User: The target is an Actinomycetes alpha/beta hydrolase fold-3 domain-containing protein: MHDVMTIHPAADGGSGPRPAVLVLPGGAFRFHAAHEGDGYARWLSGLGLHAFVFRYPLLPGHPLPEPLLACREALDWIRSGPHGLDVDTTRLGVIGSSAGGLLAGLLSAGAVLSTDEPGAVRRRPDFTILAYAPADLRLLPDEAVSGLLDGRMDRRDEFSPVRHIDGDVGPTFLWATAEDPPGFPNALAYAAALQQAGVPVELHIYPHGGHGLGLADGVVYDGQGETRVPHTAEWADACAKWLRSEGLLPEPAAPRGEPGSTGGPPRGSSVISERPPGRAPAR

The starting 64-residue minibinder is: DELVEFLKKLDKKEIKEFVKKNFGDPDAIFIFWFYFGDAFNPKDKSQVLKDFIEILKRILRRRR

Predicted starting complex, target first:
Amino acid sequence: MHDVMTIHPAADGGSGPRPAVLVLPGGAFRFHAAHEGDGYARWLSGLGLHAFVFRYPLLPGHPLPEPLLACREALDWIRSGPHGLDVDTTRLGVIGSSAGGLLAGLLSAGAVLSTDEPGAVRRRPDFTILAYAPADLRLLPDEAVSGLLDGRMDRRDEFSPVRHIDGDVGPTFLWATAEDPPGFPNALAYAAALQQAGVPVELHIYPHGGHGLGLADGVVYDGQGETRVPHTAEWADACAKWLRSEGLLPEPAAPRGEPGSTGGPPRGSSVISERPPGRAPAR
Amino acid sequence: DELVEFLKKLDKKEIKEFVKKNFGDPDAIFIFWFYFGDAFNPKDKSQVLKDFIEILKRILRRRR
């Protein structure tokens, strides 16, 4: 696991257990796009989350379900603590873009595969962030889907997140642009399925930008993410506000010296914060 | 293989125009965005291009 995981500890200088996020980059299952990996992870680390970039198995050698099964193991690995970080395992989410968004959607929807052990129970991500993610493989060309499934088109619905969504899906934030032919219809399909299931959902559709924008801020990672779309890039601020509203970030400190300000201790009294000897430094 | 080497020399805007001009197929344009949105990096991405071209060929055979 450690050779396919890049860890970005929370960078905010805080102590105690932190929410965490599994980061699943896009790349059509052929590569891992760095601006949707380390790019997201640096941003989320700056918000006070532990971020884990997972380089899931790729095509052509690893068709579905292999990358999904590997993502299940990655979540279990993060919960079990071999990484040495202090993770609040009640607030472990996932972020996925494009191909990584399909995997994030399947994890969050609690997809049960025909090849799974009968009666197996798997813990889902506690929250989900989807960026231009496939959600219904019937909205993709058959030829592209066939590549993902190693020709097993009989499994197409099984690997469509919308076919698995129920009321147990955690809070979900998703976005796409109107100029993104795969992203837009799939974002609408996923959001509609969440609404029908009574799942809390926030959806943003921005007017401009193509597929694969990441943060859309023009910051380049390994030659990727050069496109800047200023209004669309506001999605990250909206997402940070959503994370805060869901109790997934530390509250900002109250301004000092405000008349009538009454700051009490936060209501996190059930958490025993104890620093083990030799814990890895924050970075 | 000759098409892979030609497309490797193009940026993503030029590949988009190539697909639009030579295929004009909505599924081909959809697949272009799925593979080559802002995530496309033309460094050593020969396998991605080969996979894309094979998918395009299958779409064209289906249309004909």

What is the site like?

Reply: It is mostly loops, including target Gly26 to Phe31, Pro141, Pro181, His211 and Gln224, with helices supplying Glu36, Glu143 and Pro182. All structures and outcomes here are computed from modeled complexes, not measured.

User: What does p.Asp27Phe do, in the binder's third helix?

Reply: The starting design has no reliable placement, so Asp27 has no known partners. The mutant underperforms in silico and also fails to settle, leaving no contacts to explain why.

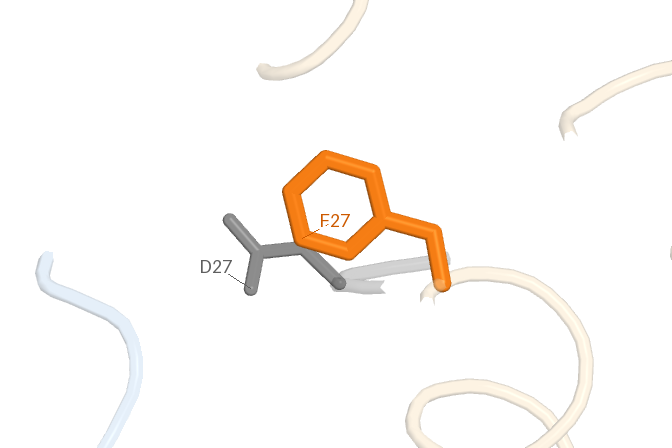
The p.Asp27Phe change, with the old side chain gray, the new orange, and no target residues (otherwise blue) near enough to draw. In every panel, a dashed line is a polar contact in that particular model; the text goes by what most predictions agree on, which may be fewer bonds.

User: What about p.Phe30Ile and p.Trp33His in that helix, with p.Ile55Arg and p.Arg58Lys in the fourth?

Reply: The old residues again have no established contacts. This mutant ranks higher and becomes the parent sequence. Ile30 rests on target Pro141 and Pro182, and His33 on target Pro181, Pro182 and His211. Arg55 hydrogen-bonds to target Glu143's backbone, despite nearby like-charged target Arg30, while Lys58 grazes Glu143. Covering the nonpolar proline rings plausibly helps, but no change is isolated.

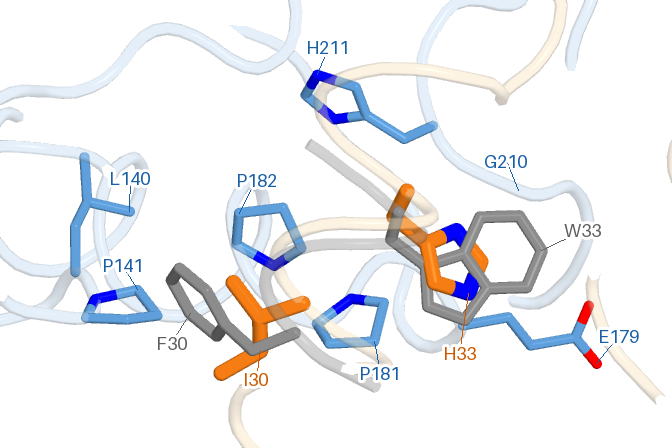
The p.Trp33His and p.Phe30Ile changes near target Pro141, Pro181, Pro182 and His211.

User: And p.Lys12Ala, p.Ile30Val, p.Gly37Pro and p.Pro42Ile?

Reply: Lys12 forms a salt bridge with target Glu226, Ile30 covers the prolines, and Gly37 and Pro42 brush target His211 and Gln224, respectively. Predicted binding is far weaker, with no dependable pose. Lost charge pairing, reduced packing or altered backbone geometry could each contribute.

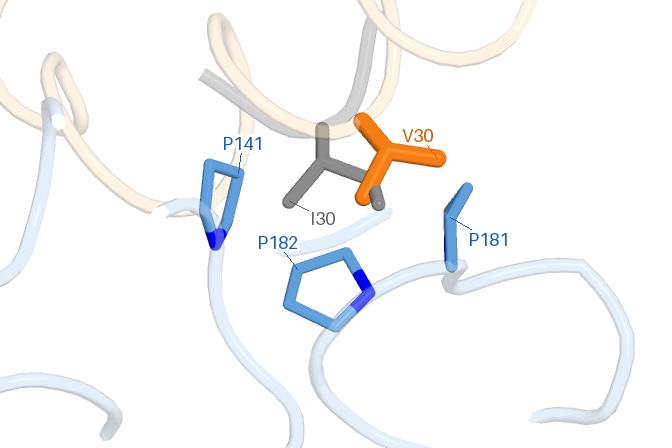
The p.Ile30Val change beside target Pro141, Pro181 and Pro182.

User: How do p.Phe34Trp and p.Tyr35Lys fare?

Reply: Both original third-helix rings lean on target Ala28. The mutant ranks far lower and loses its placement. Trading a ring for a charge may cost packing, though the two effects cannot be separated.

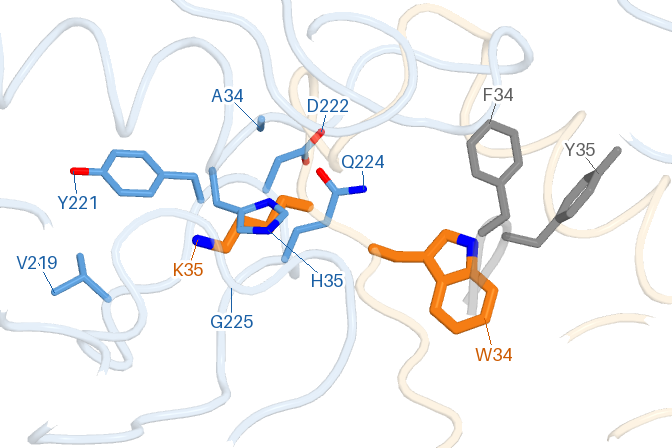
The p.Phe34Trp and p.Tyr35Lys changes, with target His35, Tyr221 and Gln224.

User: What if p.Ile30Phe restores the starting residue?

Reply: Ile30 sits on target Pro141 and Pro182. The mutant ranks about level, so the parent sequence stays. The ring also reaches target Leu140, Ala144 and Pro181, but binder Ile31 and His33 each lose a contact. Either hydrophobic residue seems acceptable.

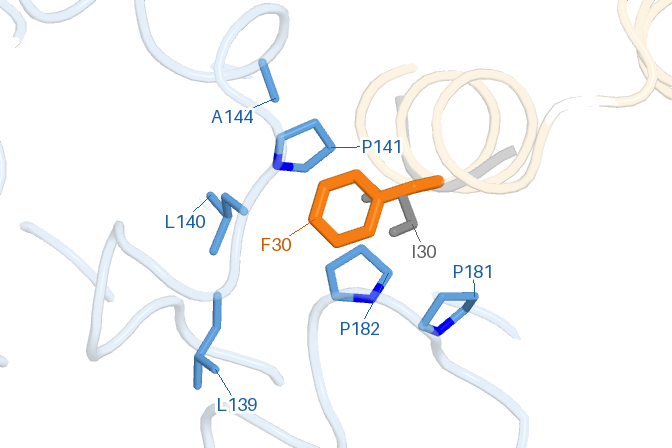
The p.Ile30Phe change among target Leu140, Pro141, Ala144, Pro181 and Pro182.

User: What about p.Phe34Tyr, p.Arg55Lys and p.Lys58Asn?

Reply: Phe34 touches target Ala28, while Arg55 and Lys58 meet target Glu143. This is expected to be a much weaker binder, with no settled pose. A hydroxyl may suit position 34's largely nonpolar surroundings poorly, but the other changes confound that reading.

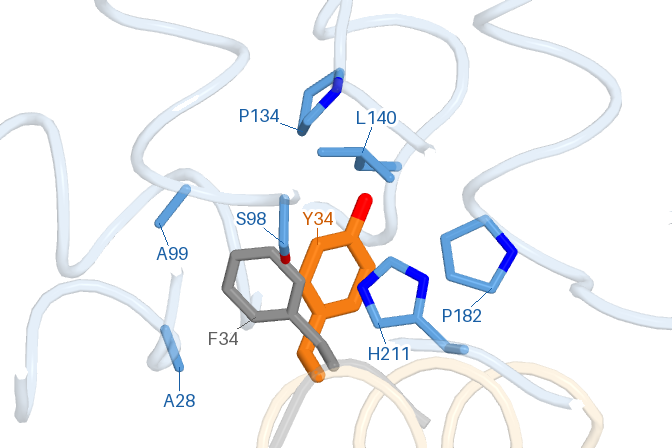
The p.Phe34Tyr change near target Ala28, Ser98, Ala99 and Pro134.

User: And p.Pro42Arg alone?

Reply: Pro42, early in the fourth helix, only skims target Gln224. The mutant underperforms badly in silico and has no reliable placement. So slight a contact hardly explains this; proline may instead shape the backbone.

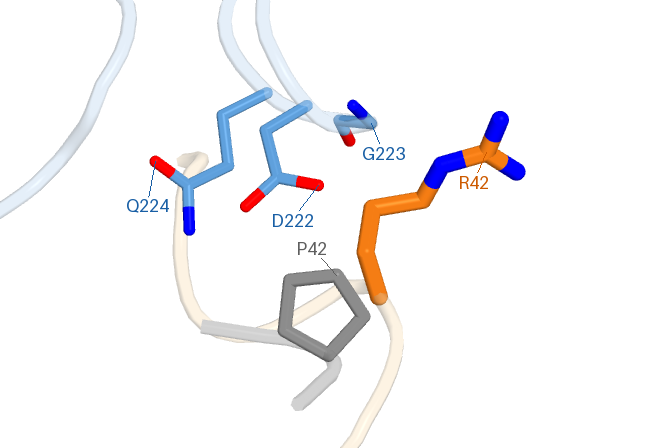
The p.Pro42Arg change beside target Asp222, Gly223 and Gln224.

User: What happens with p.Ala39Val and p.Ile59Val?

Reply: Ala39, in the loop between the third and fourth helices, hydrogen-bonds through its backbone to target Gln224. Ile59 lies against target Glu143. Predicted binding is weaker and the pose uncertain. Shortening residue 59 may remove useful packing, but neither change is isolated.

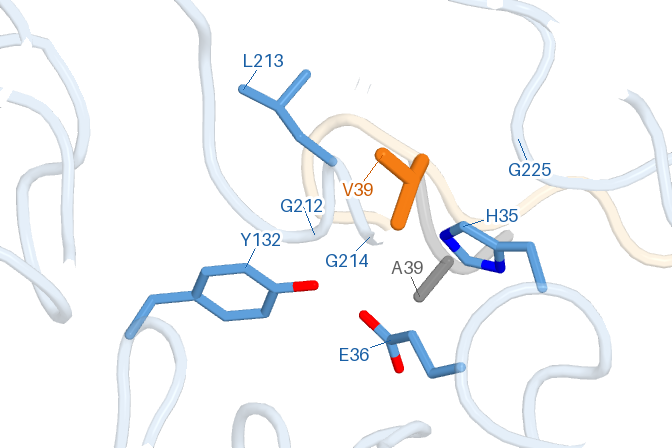
The p.Ala39Val change near target His35, Glu36 and Gly212.

User: How about p.Pro42Lys?

Reply: This replaces the same light touch on target Gln224. The mutant ranks far lower, without a trustworthy pose. Isoleucine, arginine and lysine all lack proline's backbone constraint, which may be the common problem.

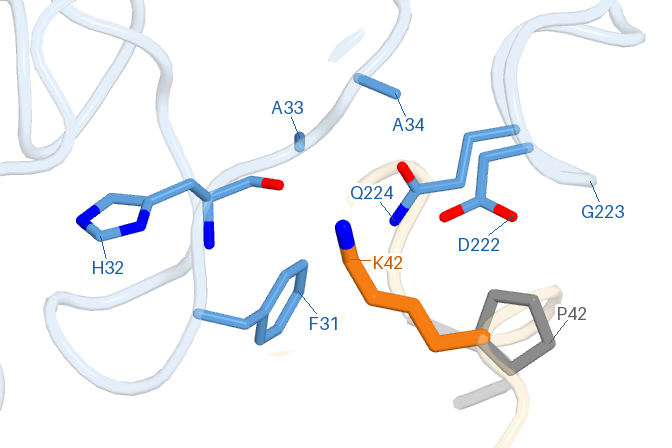
The p.Pro42Lys change near target Phe31, Asp222 and Gln224.

User: And p.Asp27Pro, p.Ala39Val, p.Phe40Ser and p.Asn41Gln?

Reply: Asp27 touches target Pro141, near like-charged Glu143. The backbones of Ala39 and Phe40 bond to target Gln224, and Asn41 meets target Phe31. Predicted binding is much weaker, with no clear placement. Remodeling the loop or adding a helical proline could be responsible.

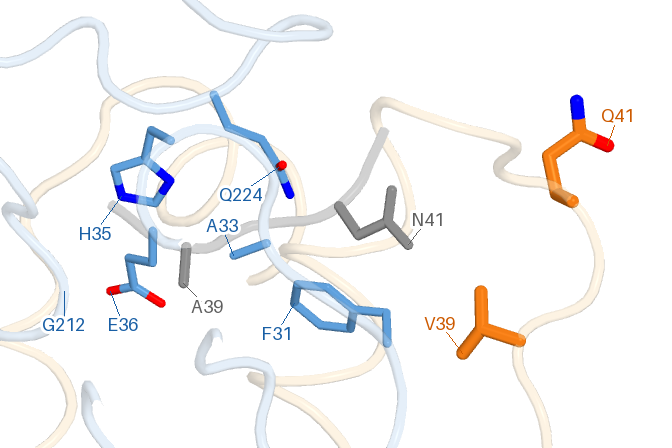
The p.Ala39Val and p.Asn41Gln changes near target Phe31, His35 and Gln224.

User: What does p.Phe40Thr do?

Reply: Phe40 offers target Gln224 a backbone hydrogen bond. The mutant ranks far higher and becomes the parent sequence. Thr40 contacts target Phe31, and new hydrogen bonds join binder His33 to target His211's backbone, Tyr35 to target Arg30, and Ala39 to target Gly225, backbone to backbone. Binder Asp38 and Asp51 lose some packing. The smaller, branched residue probably lets the loop seat better.

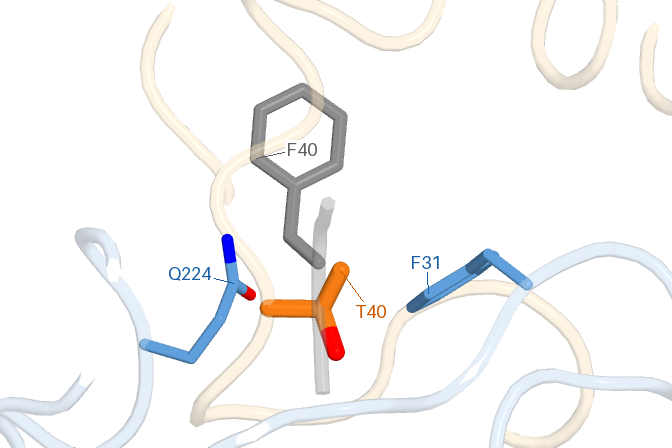
The p.Phe40Thr change beside target Phe31 and Gln224.

User: What about p.Asp44Gln in the fourth helix?

Reply: Asp44 has no persistent target partner. The mutant underperforms sharply in silico and loses its pose, which the contacts do not explain.

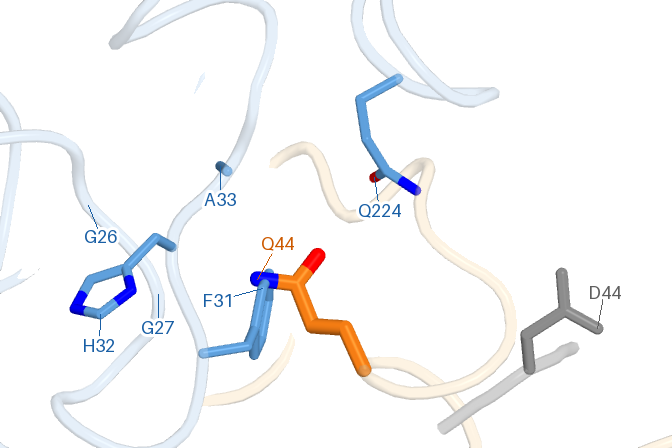
The p.Asp44Gln change near target Phe31, Ala33 and Gln224.

User: And p.Phe34Trp, p.Asp38Glu and p.Asp44Gln together?

Reply: Phe34 now touches target Ala28 and Leu148, loop residue Asp38 hydrogen-bonds with target Gly210, His211 and Thr227, and Asp44 has no steady partner. The mutant outperforms the parent sequence in silico and replaces it.

Trp34 adds target Phe29, Ser98, Ala99 and Pro134. Glu38 lies along target Gly26, Gly27, Phe31 and His35, despite like-charged Glu36 nearby. Gln44 meets target Phe31 and hydrogen-bonds to Gln224. Binder Lys12's salt bridge and the His33 and Tyr35 hydrogen bonds disappear. Fuller pocket packing may compensate. Since p.Asp44Gln alone ranks far lower, its effect apparently depends on the accompanying changes.

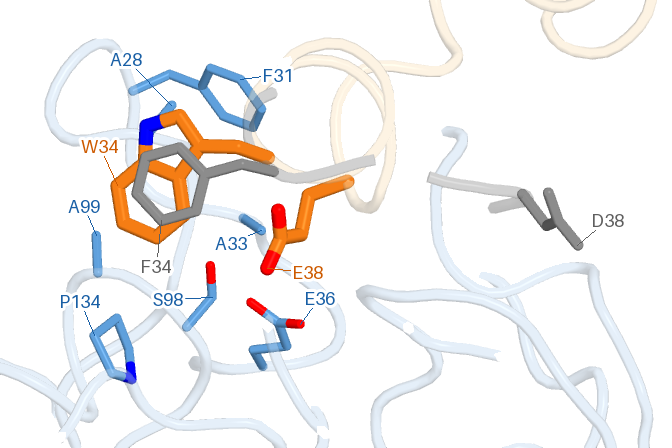
The p.Asp38Glu and p.Phe34Trp changes among target Ala28, Phe31, Glu36, Ser98 and Pro134.

User: What about p.Ala39Val with p.Arg55Asp?

Reply: Ala39 touches target Phe31, and Arg55 lies on target Glu143, bonding to its backbone. The mutant is expected to be a stronger binder and becomes the parent sequence. Both positions keep their partners, minus that hydrogen bond, while binder Tyr35 shifts from target Ala28 to Arg30. An acid beside Glu143 is surprising, and the contacts offer no clear explanation. Valine's earlier appearances in lower-ranked mutants evidently do not rule it out.

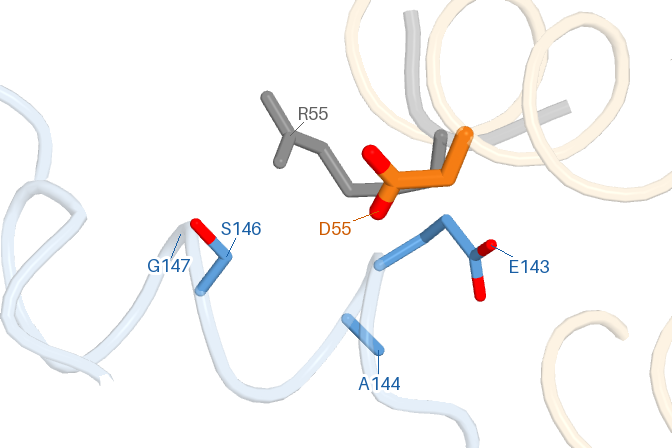
The p.Arg55Asp change beside target Glu143 and Ala144.

User: And p.Ile29Met, p.Ile31Leu and p.Ser46Glu?

Reply: Ile29 grazes target Pro181, Ile31 rests on target Pro141, and Ser46 has no steady partner. Predicted binding is essentially unchanged, so the parent sequence stays. Leu31 moves to target Ala144, while Met29 and Glu46 make no lasting contact, suggesting some tolerance at these positions.

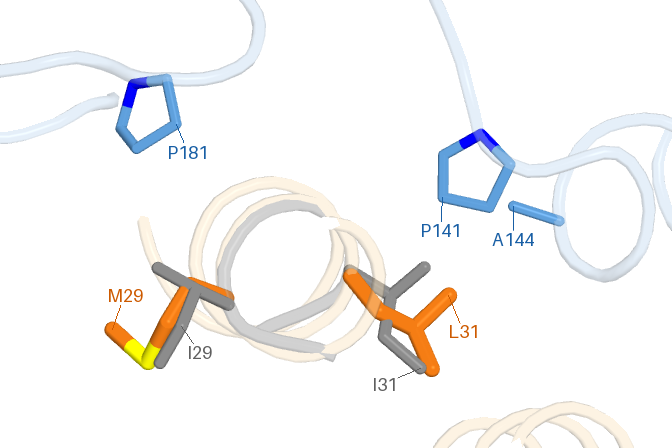
The p.Ile31Leu and p.Ile29Met changes near target Pro141, Ala144 and Pro181.

User: Which design ranks highest overall?

Reply: The one from p.Ala39Val with p.Arg55Asp, which also carries p.Phe30Ile, p.Trp33His, p.Phe34Trp, p.Asp38Glu, p.Phe40Thr, p.Asp44Gln and p.Arg58Lys. It far outperforms the start in silico, with a confidently modeled interface: DELVEFLKKLDKKEIKEFVKKNFGDPDAIIIFHWYFGEVTNPKQKSQVLKDFIEDLKKILRRRR

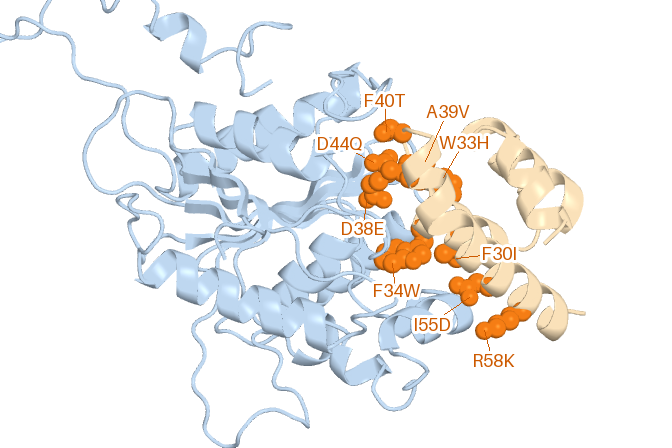
The final complex, with the target pale blue, the binder pale orange and changed side chains as orange spheres.

User: What does this target want from a binder?

Reply: The predictions favor hydrophobic residues at binder positions 30 and 31 over the target's proline patch, with His33 against Pro181, Pro182 and His211. They favor Trp34 in the pocket lined by target Ala28, Phe29, Pro134 and Leu148, alongside Glu38, which hydrogen-bonds to target Ser98, although those two changes are only seen to help together with Gln44.

Binder Val39, Gln44 and Val48 cover target Phe31, and threonine rather than phenylalanine at 40 is the clearest single gain. Salt bridges pair binder Asp51 with target Arg30 and binder Arg62 with target Glu143, which binder Ile59 also contacts. The predictions disfavor replacing binder Pro42 or introducing Gln44 alone, and, less certainly, losing the ring at 35 or shortening Ile59.